Researcher: The target is a thioesterase from Nitratireductor aestuarii: MELETAEPNYFIGYEGVVEPEWIDINRHMNVEWYDYVFDAAEHNIIDTIGLTNDYIAANGRTTYRLEKRIRYEKELLEAEQLQVRSRLIFTDERIFKHRHELLNLTRNVRAASAEFVSIHVDLSVRKSARIVDPVILENLRRLARAHAVDQEVSV

The starting design is an 86-residue minibinder: GDEVRLRFNRDRAERFVDSLGGRPLAYEHFPRLPDPPETVPLVVRFFRAPSGSVDPAVGIESFRSRSYSVEVRALPDEYDIRVRFD

Structure prediction before any mutation:
């Protein structure tokens, strides 16, 4: 008998603990570290489809972050265990929208959530561009299927 | 709802963060909200993010007791920041 497993509907964009240097005099994590963690998660999910430093160097194409929207919900305390669950929620193979949820695993609650908008850019003309690399497109489309994103592919 | 809009010069924020060796640069702002009437101290901190960019984050003194949302748009010349309170 062959068992099939579905791709998870999220990517683990970040794992770690609340570090001592992140704590303010009020003994909770300073807000810039929430944003730091979300930025790391966004970078990591973009890396997973192959939009890496090597890709930038080889092709002169990169990603820029246009927008972030973050909802801060609960404080985080020193040494609490963190995980960011990241999902692709929209792409037209030029723009990427991701949702990130910052979980406090120590207390089993969500501490914050975010949406990021990033774009693929052709540096030679400094304009957004659709991805044409077939390996990256396959990776992106597989991620979109795993995360149940309704993809729109142009003719 | 209750919204505060802030704008910051992008080049200046980047230069100041660089001059501080990557330490966060903080600005205080004291908007007055109508419902309930109150002043809510905001601190905008600019920091070097893992992606290598300079980023703003917005802290609220009373974060423990209420949720809030921050939207940042990175325009060519400025950060356009909107803060919304529950």
């Amino acid at each position: 008998m062959e068992l099939e497993t579905a791709e998870p509907n999220y990517f683990i964009g970040y794992e770690g603990v609340v570090e001592p240097e992140w704590i303010d005099i009020n003994r909770h994590m300073n807000v810039e570290w929430y944003d730091y963690v979300f930025d790391a998660a966004e970078h990591n999910i973009i890396d997973t489809i192959g939009l890496t430093n090597d890709y930038i160097a080889a092709n002169g194409r990169t990603t820029y972050r246009l927008e972030k929207r973050i909802r801060y919900e609960k404080e985080l305390l020193e040494a609490e265990q963190l995980q960011v669950r990241s999902r692709l929620i929209f792409t037209d193979e030029r723009i990427f929208k991701h949702r990130h949820e910052l979980l406090n695993l120590t207390r089993n609650v969500r501490a914050a959530s975010a949406e990021f908008v990033s774009i693929h850019v052709d540096l030679s003309v400094r304009k957004s561009a659709r991805i044409v690399d077939p390996v990256i497109l396959e990776n992106l489309r597989r991620l979109a299927r795993a995360h149940a994103v309704d993809q729109e592919v142009s003719v | 709802g209750d919204e505060v809009r802030l704008r910051f010069n992008r080049d200046r924020a980047e230069r100041f963060v660089d001059s501080l060796g990557g330490r966060p640069l903080a600005y205080e702002h004291f908007p007055r909200l109508p419902d309930p009437p109150e002043t809510v101290p905001l601190v905008v901190r600019f920091f070097r993010a893992p992606s290598g960019s300079v980023d703003p984050a917005v802290g609220i003194e009373s974060f423990r007791s209420r949720s809030y949302s921050v939207e940042v748009r990175a325009l060519p010349d400025e950060y356009d920041i909107r803060v919304r309170f529950d």

How does it sit?

Modeller: All structures and binding outcomes here are computed, not measured. The binder's fifth strand pairs with a target strand, its Tyr68, Val70, Val72 and Ala74 making backbone hydrogen bonds to target Tyr72, Ile70, Lys68 and Leu66, respectively. Its third and fourth strands cover an acidic helical patch containing target Glu32, Asp35 and Asp39.

Researcher: Binder Phe47, on the third strand, rests against target Glu32, Asp35 and Tyr36. What does Phe47Trp do?

Modeller: It is predicted to diminish binding. Tryptophan keeps Asp35 and Tyr36 but loses Glu32, and binder Pro50 loses contact with target Ala40. The larger ring may shift the neighbouring loop.

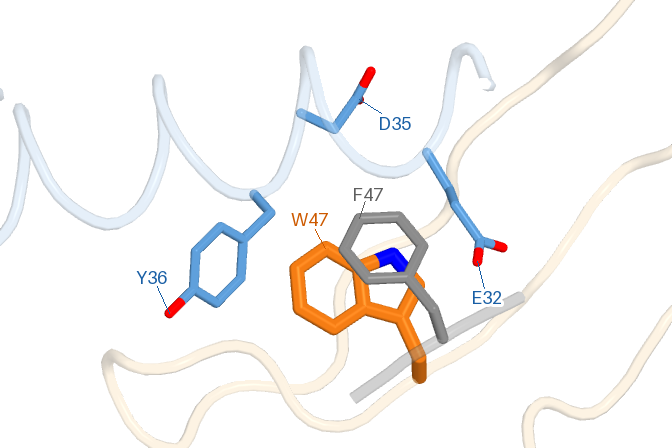
Phe47Trp, with the old side chain gray, the new one orange, and target Glu32, Asp35 and Tyr36 blue. Each close-up shows one of several predicted models, with close polar atoms joined by dashes; the discussion ignores those that don't recur across predictions.

Researcher: On the fifth strand, binder Glu71 touches target Arg69 and lies near the like charge of target Glu67. What about Glu71Pro?

Modeller: That candidate is a far poorer predicted binder, with no reliable pose. Proline restricts the backbone and lacks an amide hydrogen, so it probably distorts the pairing strand.

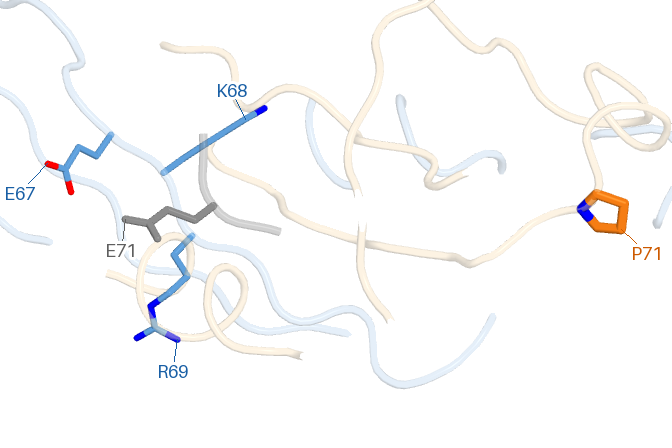
Glu71Pro overlaid on the baseline pose, with target Glu67, Lys68 and Arg69.

Researcher: And Phe47Val, at the ring that meets target Glu32, Asp35 and Tyr36?

Modeller: This is a poorer predicted binder. Valine makes no lasting target contact, although binder Ser69 gains one with target Arg71. It seems too short to reach the helix.

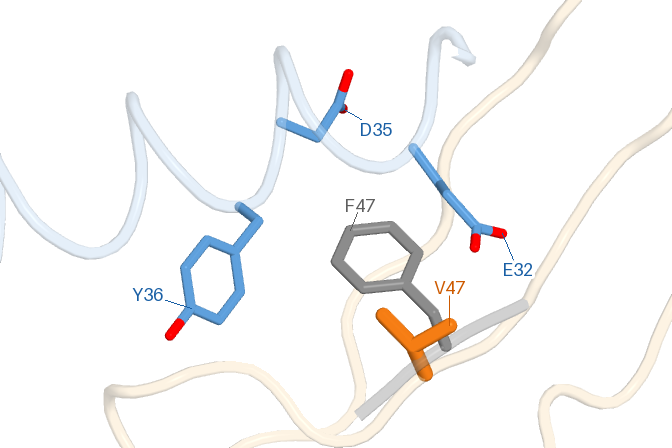
Phe47Val beside target Glu32, Asp35 and Tyr36.

Researcher: Binder Val70 pairs with target Ile70 and leans on target Tyr72. How does Val70Phe fare?

Modeller: It is predicted to diminish binding sharply. No dependable pose emerges; perhaps a ring cannot fit there while the strands stay paired.

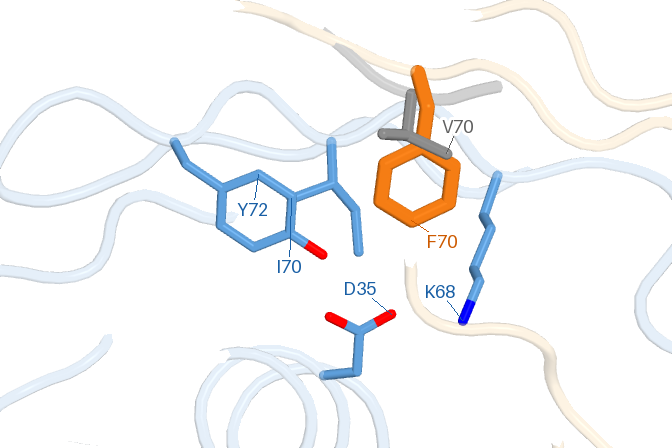
Val70Phe among target Asp35, Lys68, Ile70 and Tyr72.

Researcher: Arg45, on the binder's third strand, lies against target Glu32 in a salt bridge. What happens with Arg45Met?

Modeller: The result is a much poorer predicted binder whose placement is uncertain. Methionine is long but neutral, which suggests that the positive charge matters beside this acidic helix.

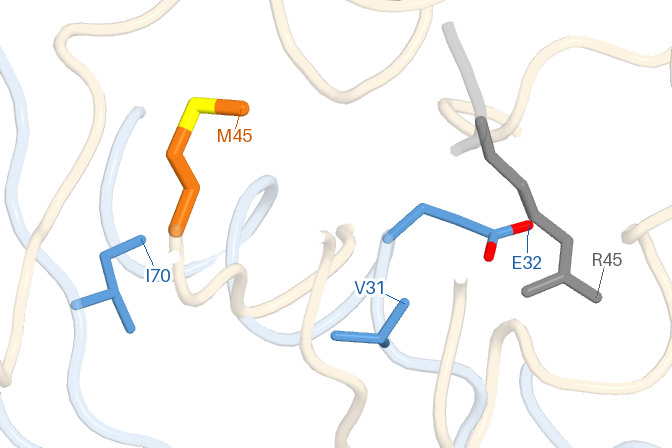
Arg45Met overlaid on the baseline pose, with target Val31, Glu32 and Ile70.

Researcher: Binder Tyr68 meets target Tyr72 through both backbone bonding and packing. What about Tyr68Leu?

Modeller: The replacement is predicted to diminish binding. Leucine retains both interactions, so the contacts alone don't explain it.

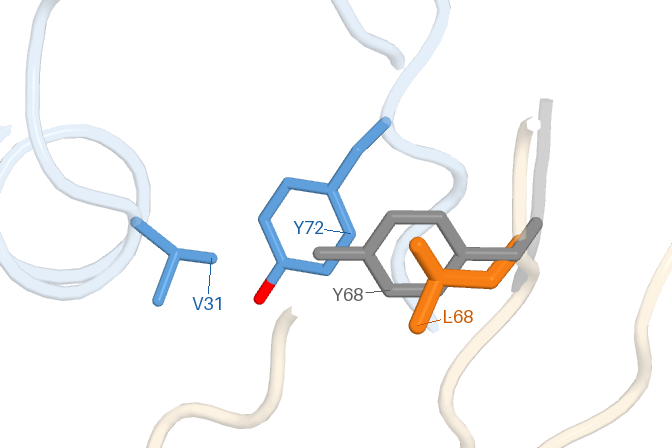
Tyr68Leu with target Val31 and Tyr72.

Researcher: Val58, on the binder's fourth strand, only grazes target Val31 and Tyr72. What does Val58Trp give?

Modeller: A far poorer predicted binder, without a convincing pose. Light contact need not mean spare room, and tryptophan may crowd this spot.

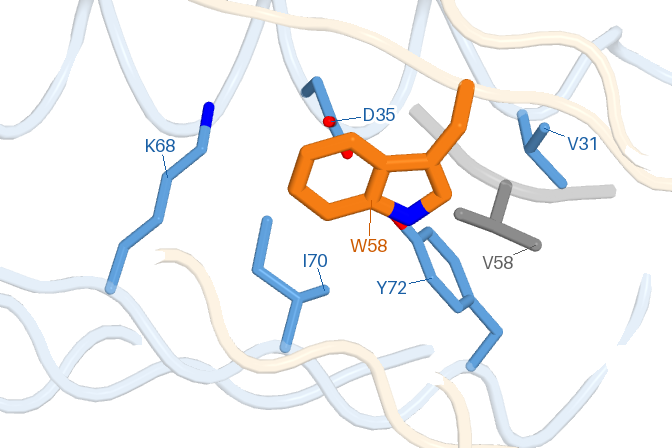
Val58Trp among target Val31, Asp35, Lys68, Ile70 and Tyr72.

Researcher: Back at the binder's ring against target Tyr72, how does Tyr68Gln compare with the baseline?

Modeller: It is predicted to diminish binding greatly. The backbone bond survives but the packing on Tyr72 disappears, while binder Ser69 picks up target Arg71. Polar, flexible glutamine probably cannot stand in for the ring's broad surface.

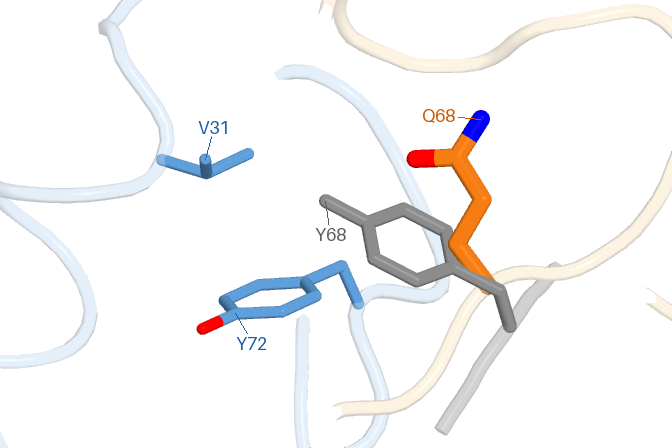
Tyr68Gln with target Val31 and Tyr72.

Researcher: Phe47Asn puts an amide where the binder's ring covers target Glu32, Asp35 and Tyr36. What follows?

Modeller: This candidate is a much poorer predicted binder and cannot be placed reliably. With tryptophan and valine also falling short, phenylalanine's size and nonpolar face both appear to matter.

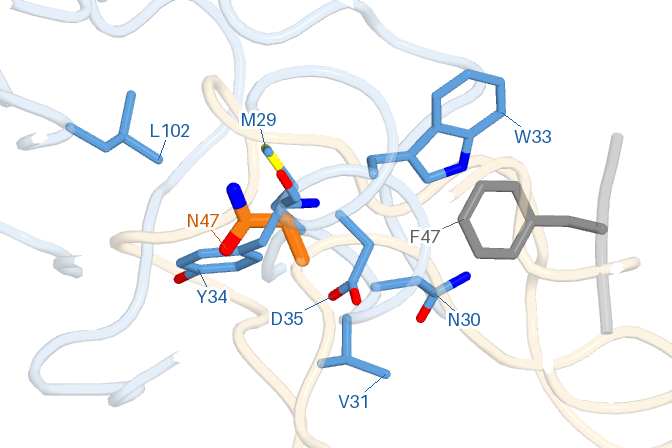
Phe47Asn overlaid on the baseline pose, with target residues including Val31, Tyr34 and Asp35.

Researcher: What about Glu71Leu, at the binder glutamate next to target Glu67 and Arg69?

Modeller: It is predicted to boost binding and becomes the baseline. Leucine lies against both Glu67 and Arg69. It likely relieves charge repulsion and covers their hydrocarbon stems while, unlike proline, preserving the strand.

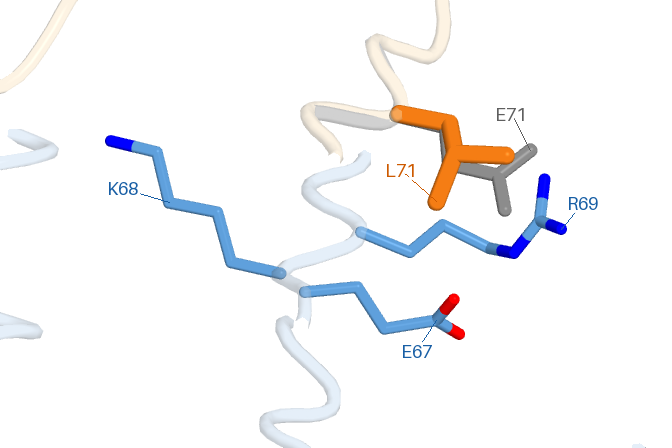
Glu71Leu beside target Glu67, Lys68 and Arg69.

Researcher: Ile60, on the binder's fourth strand, has no consistent target contact. What does Ile60Pro do to this baseline?

Modeller: It is predicted to diminish binding severely, leaving no trustworthy pose. Proline may disrupt the binder's own sheet, which holds the interface in position.

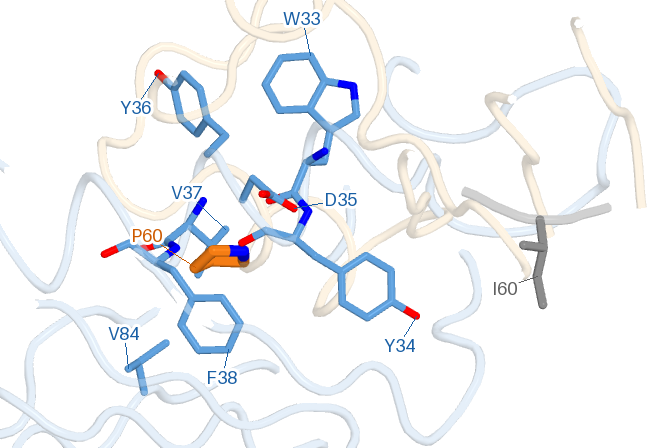
Ile60Pro overlaid on the baseline pose, with target residues including Tyr34, Asp35 and Tyr36.

Researcher: And Val58Leu, where the binder's valine brushes target Val31 and Tyr72?

Modeller: That makes a far poorer predicted binder, with its pose unresolved. Both leucine and tryptophan add bulk and give up valine's strand-favoring beta branch, and either effect could be responsible.

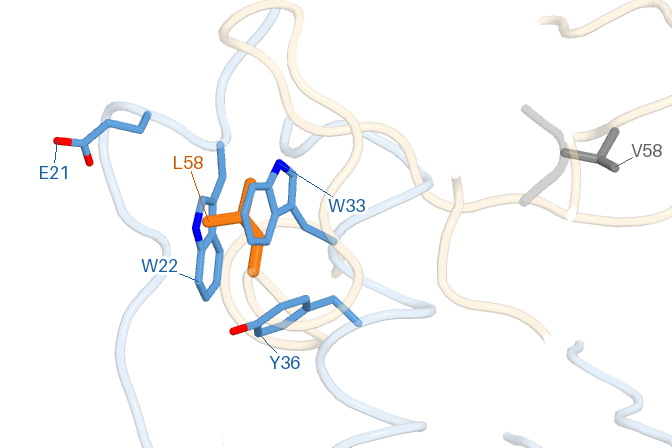
Val58Leu overlaid on the baseline pose, with target Glu21, Trp22, Trp33 and Tyr36.

Researcher: Ala26, on the binder's second strand, makes no sustained contact with the target. How does Ala26Ser fare?

Modeller: It gives a better predicted binder, so the baseline now carries Ala26Ser + Glu71Leu. Serine has no sustained target contact either, leaving the gain unexplained. An effect within the binder's fold is possible.

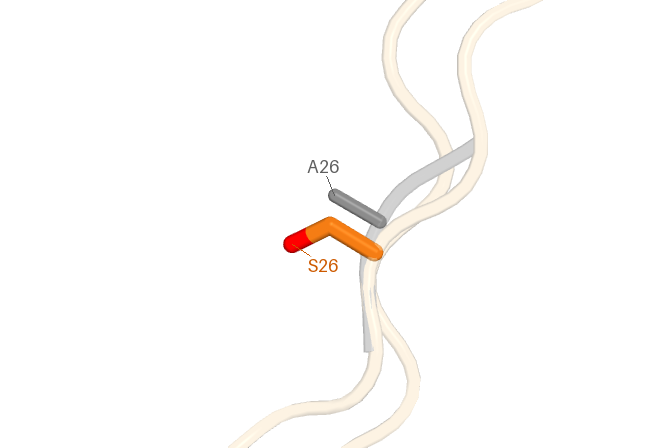
Ala26Ser, with no target residue near enough to draw.

Researcher: Tyr68Phe removes the hydroxyl from the binder's ring on target Tyr72. What is the effect?

Modeller: It is predicted to diminish binding. Backbone bonding and packing persist, and binder Arg73 gains packing against target Glu67, so the contacts offer no clear cause. Since leucine and glutamine also lose ground, the ring and hydroxyl may both contribute.

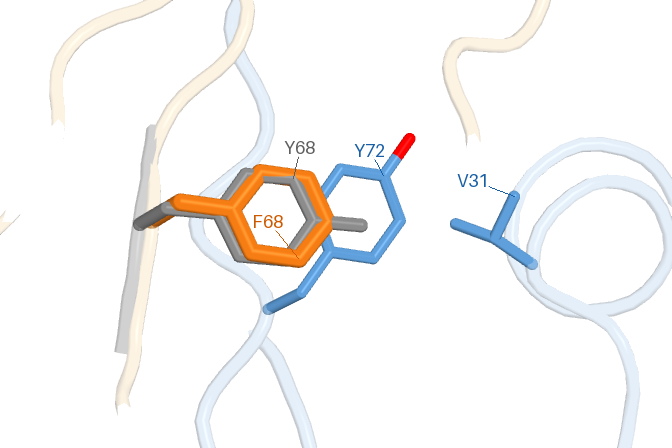
Tyr68Phe with target Val31 and Tyr72.

Researcher: Binder Ser69, on the fifth strand, lightly touches target Ile70 and Arg71. What about Ser69Trp?

Modeller: Predicted binding is essentially unchanged, and the baseline keeps serine. Tryptophan settles against Arg71, so there seems to be room for bulk but little reward.

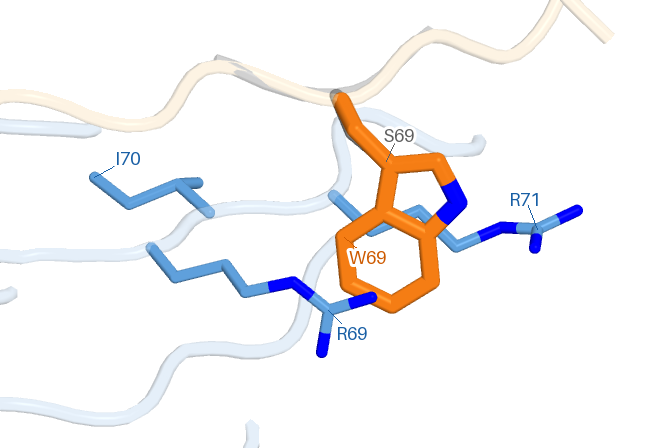
Ser69Trp beside target Arg69, Ile70 and Arg71.

Researcher: Ala57, on the binder's fourth strand, sits against target Val31, Glu32 and Asp35. What does Ala57Leu do?

Modeller: It yields a much poorer predicted binder. Leucine keeps Glu32 and Asp35 but loses Val31, and binder Phe47 loses its packing on the helix. Binder Ser69 and Arg73 gain packing on target Arg71 and Glu67, respectively. The longer side chain probably props the sheet away from the helix.

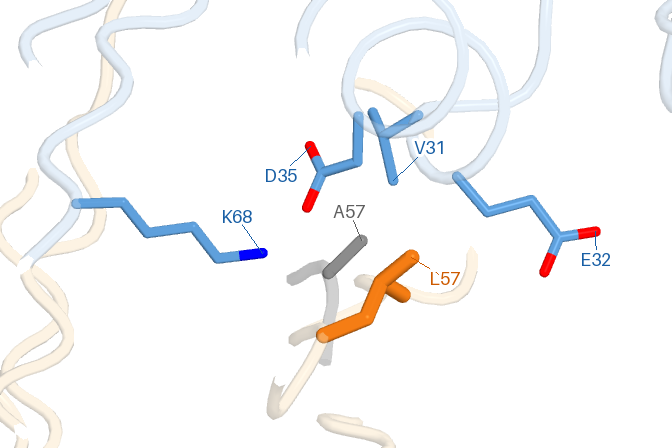
Ala57Leu among target Val31, Glu32, Asp35 and Lys68.

Researcher: Which design comes out best overall?

Modeller: Ala26Ser + Glu71Leu, a better predicted binder than the start, with a confidently modelled interface: GDEVRLRFNRDRAERFVDSLGGRPLSYEHFPRLPDPPETVPLVVRFFRAPSGSVDPAVGIESFRSRSYSVLVRALPDEYDIRVRFD

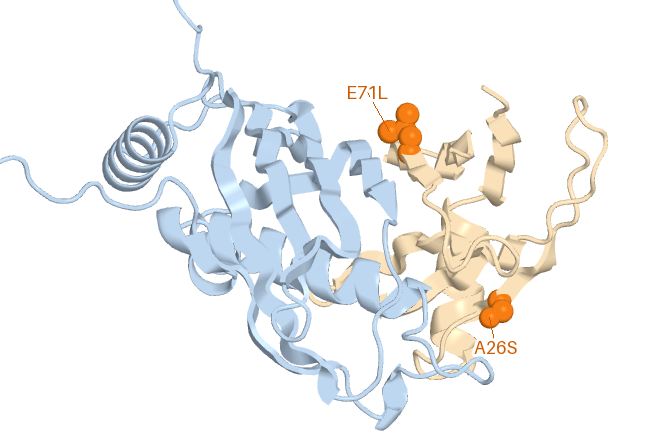
The final complex, with the target pale blue, the binder pale orange, and Ala26Ser + Glu71Leu as orange spheres.

Researcher: What does this target want from a binder?

Modeller: The predictions favor an intact strand pairing with target Leu66 through Tyr72, using binder Tyr68, Val70, Val72 and Ala74. Along that binder strand, they prefer tyrosine at 68, compact valine at 70, and nonpolar leucine over an acid at 71, while 69 tolerates bulk.

Against the helix, they favor a positive charge at binder 45, phenylalanine at 47, small alanine at 57 and valine at 58. Serine at 26 helps for unclear reasons. Binder Ser51 also hydrogen-bonds to target Asp39, and binder Asp55, Arg73 and Asp86 form salt bridges along the target strand, though no candidate tests these.

The predictions argue against proline at binder 60 or 71, extra bulk at 57, 58 or 70, and polar amides in place of the rings at 47 and 68.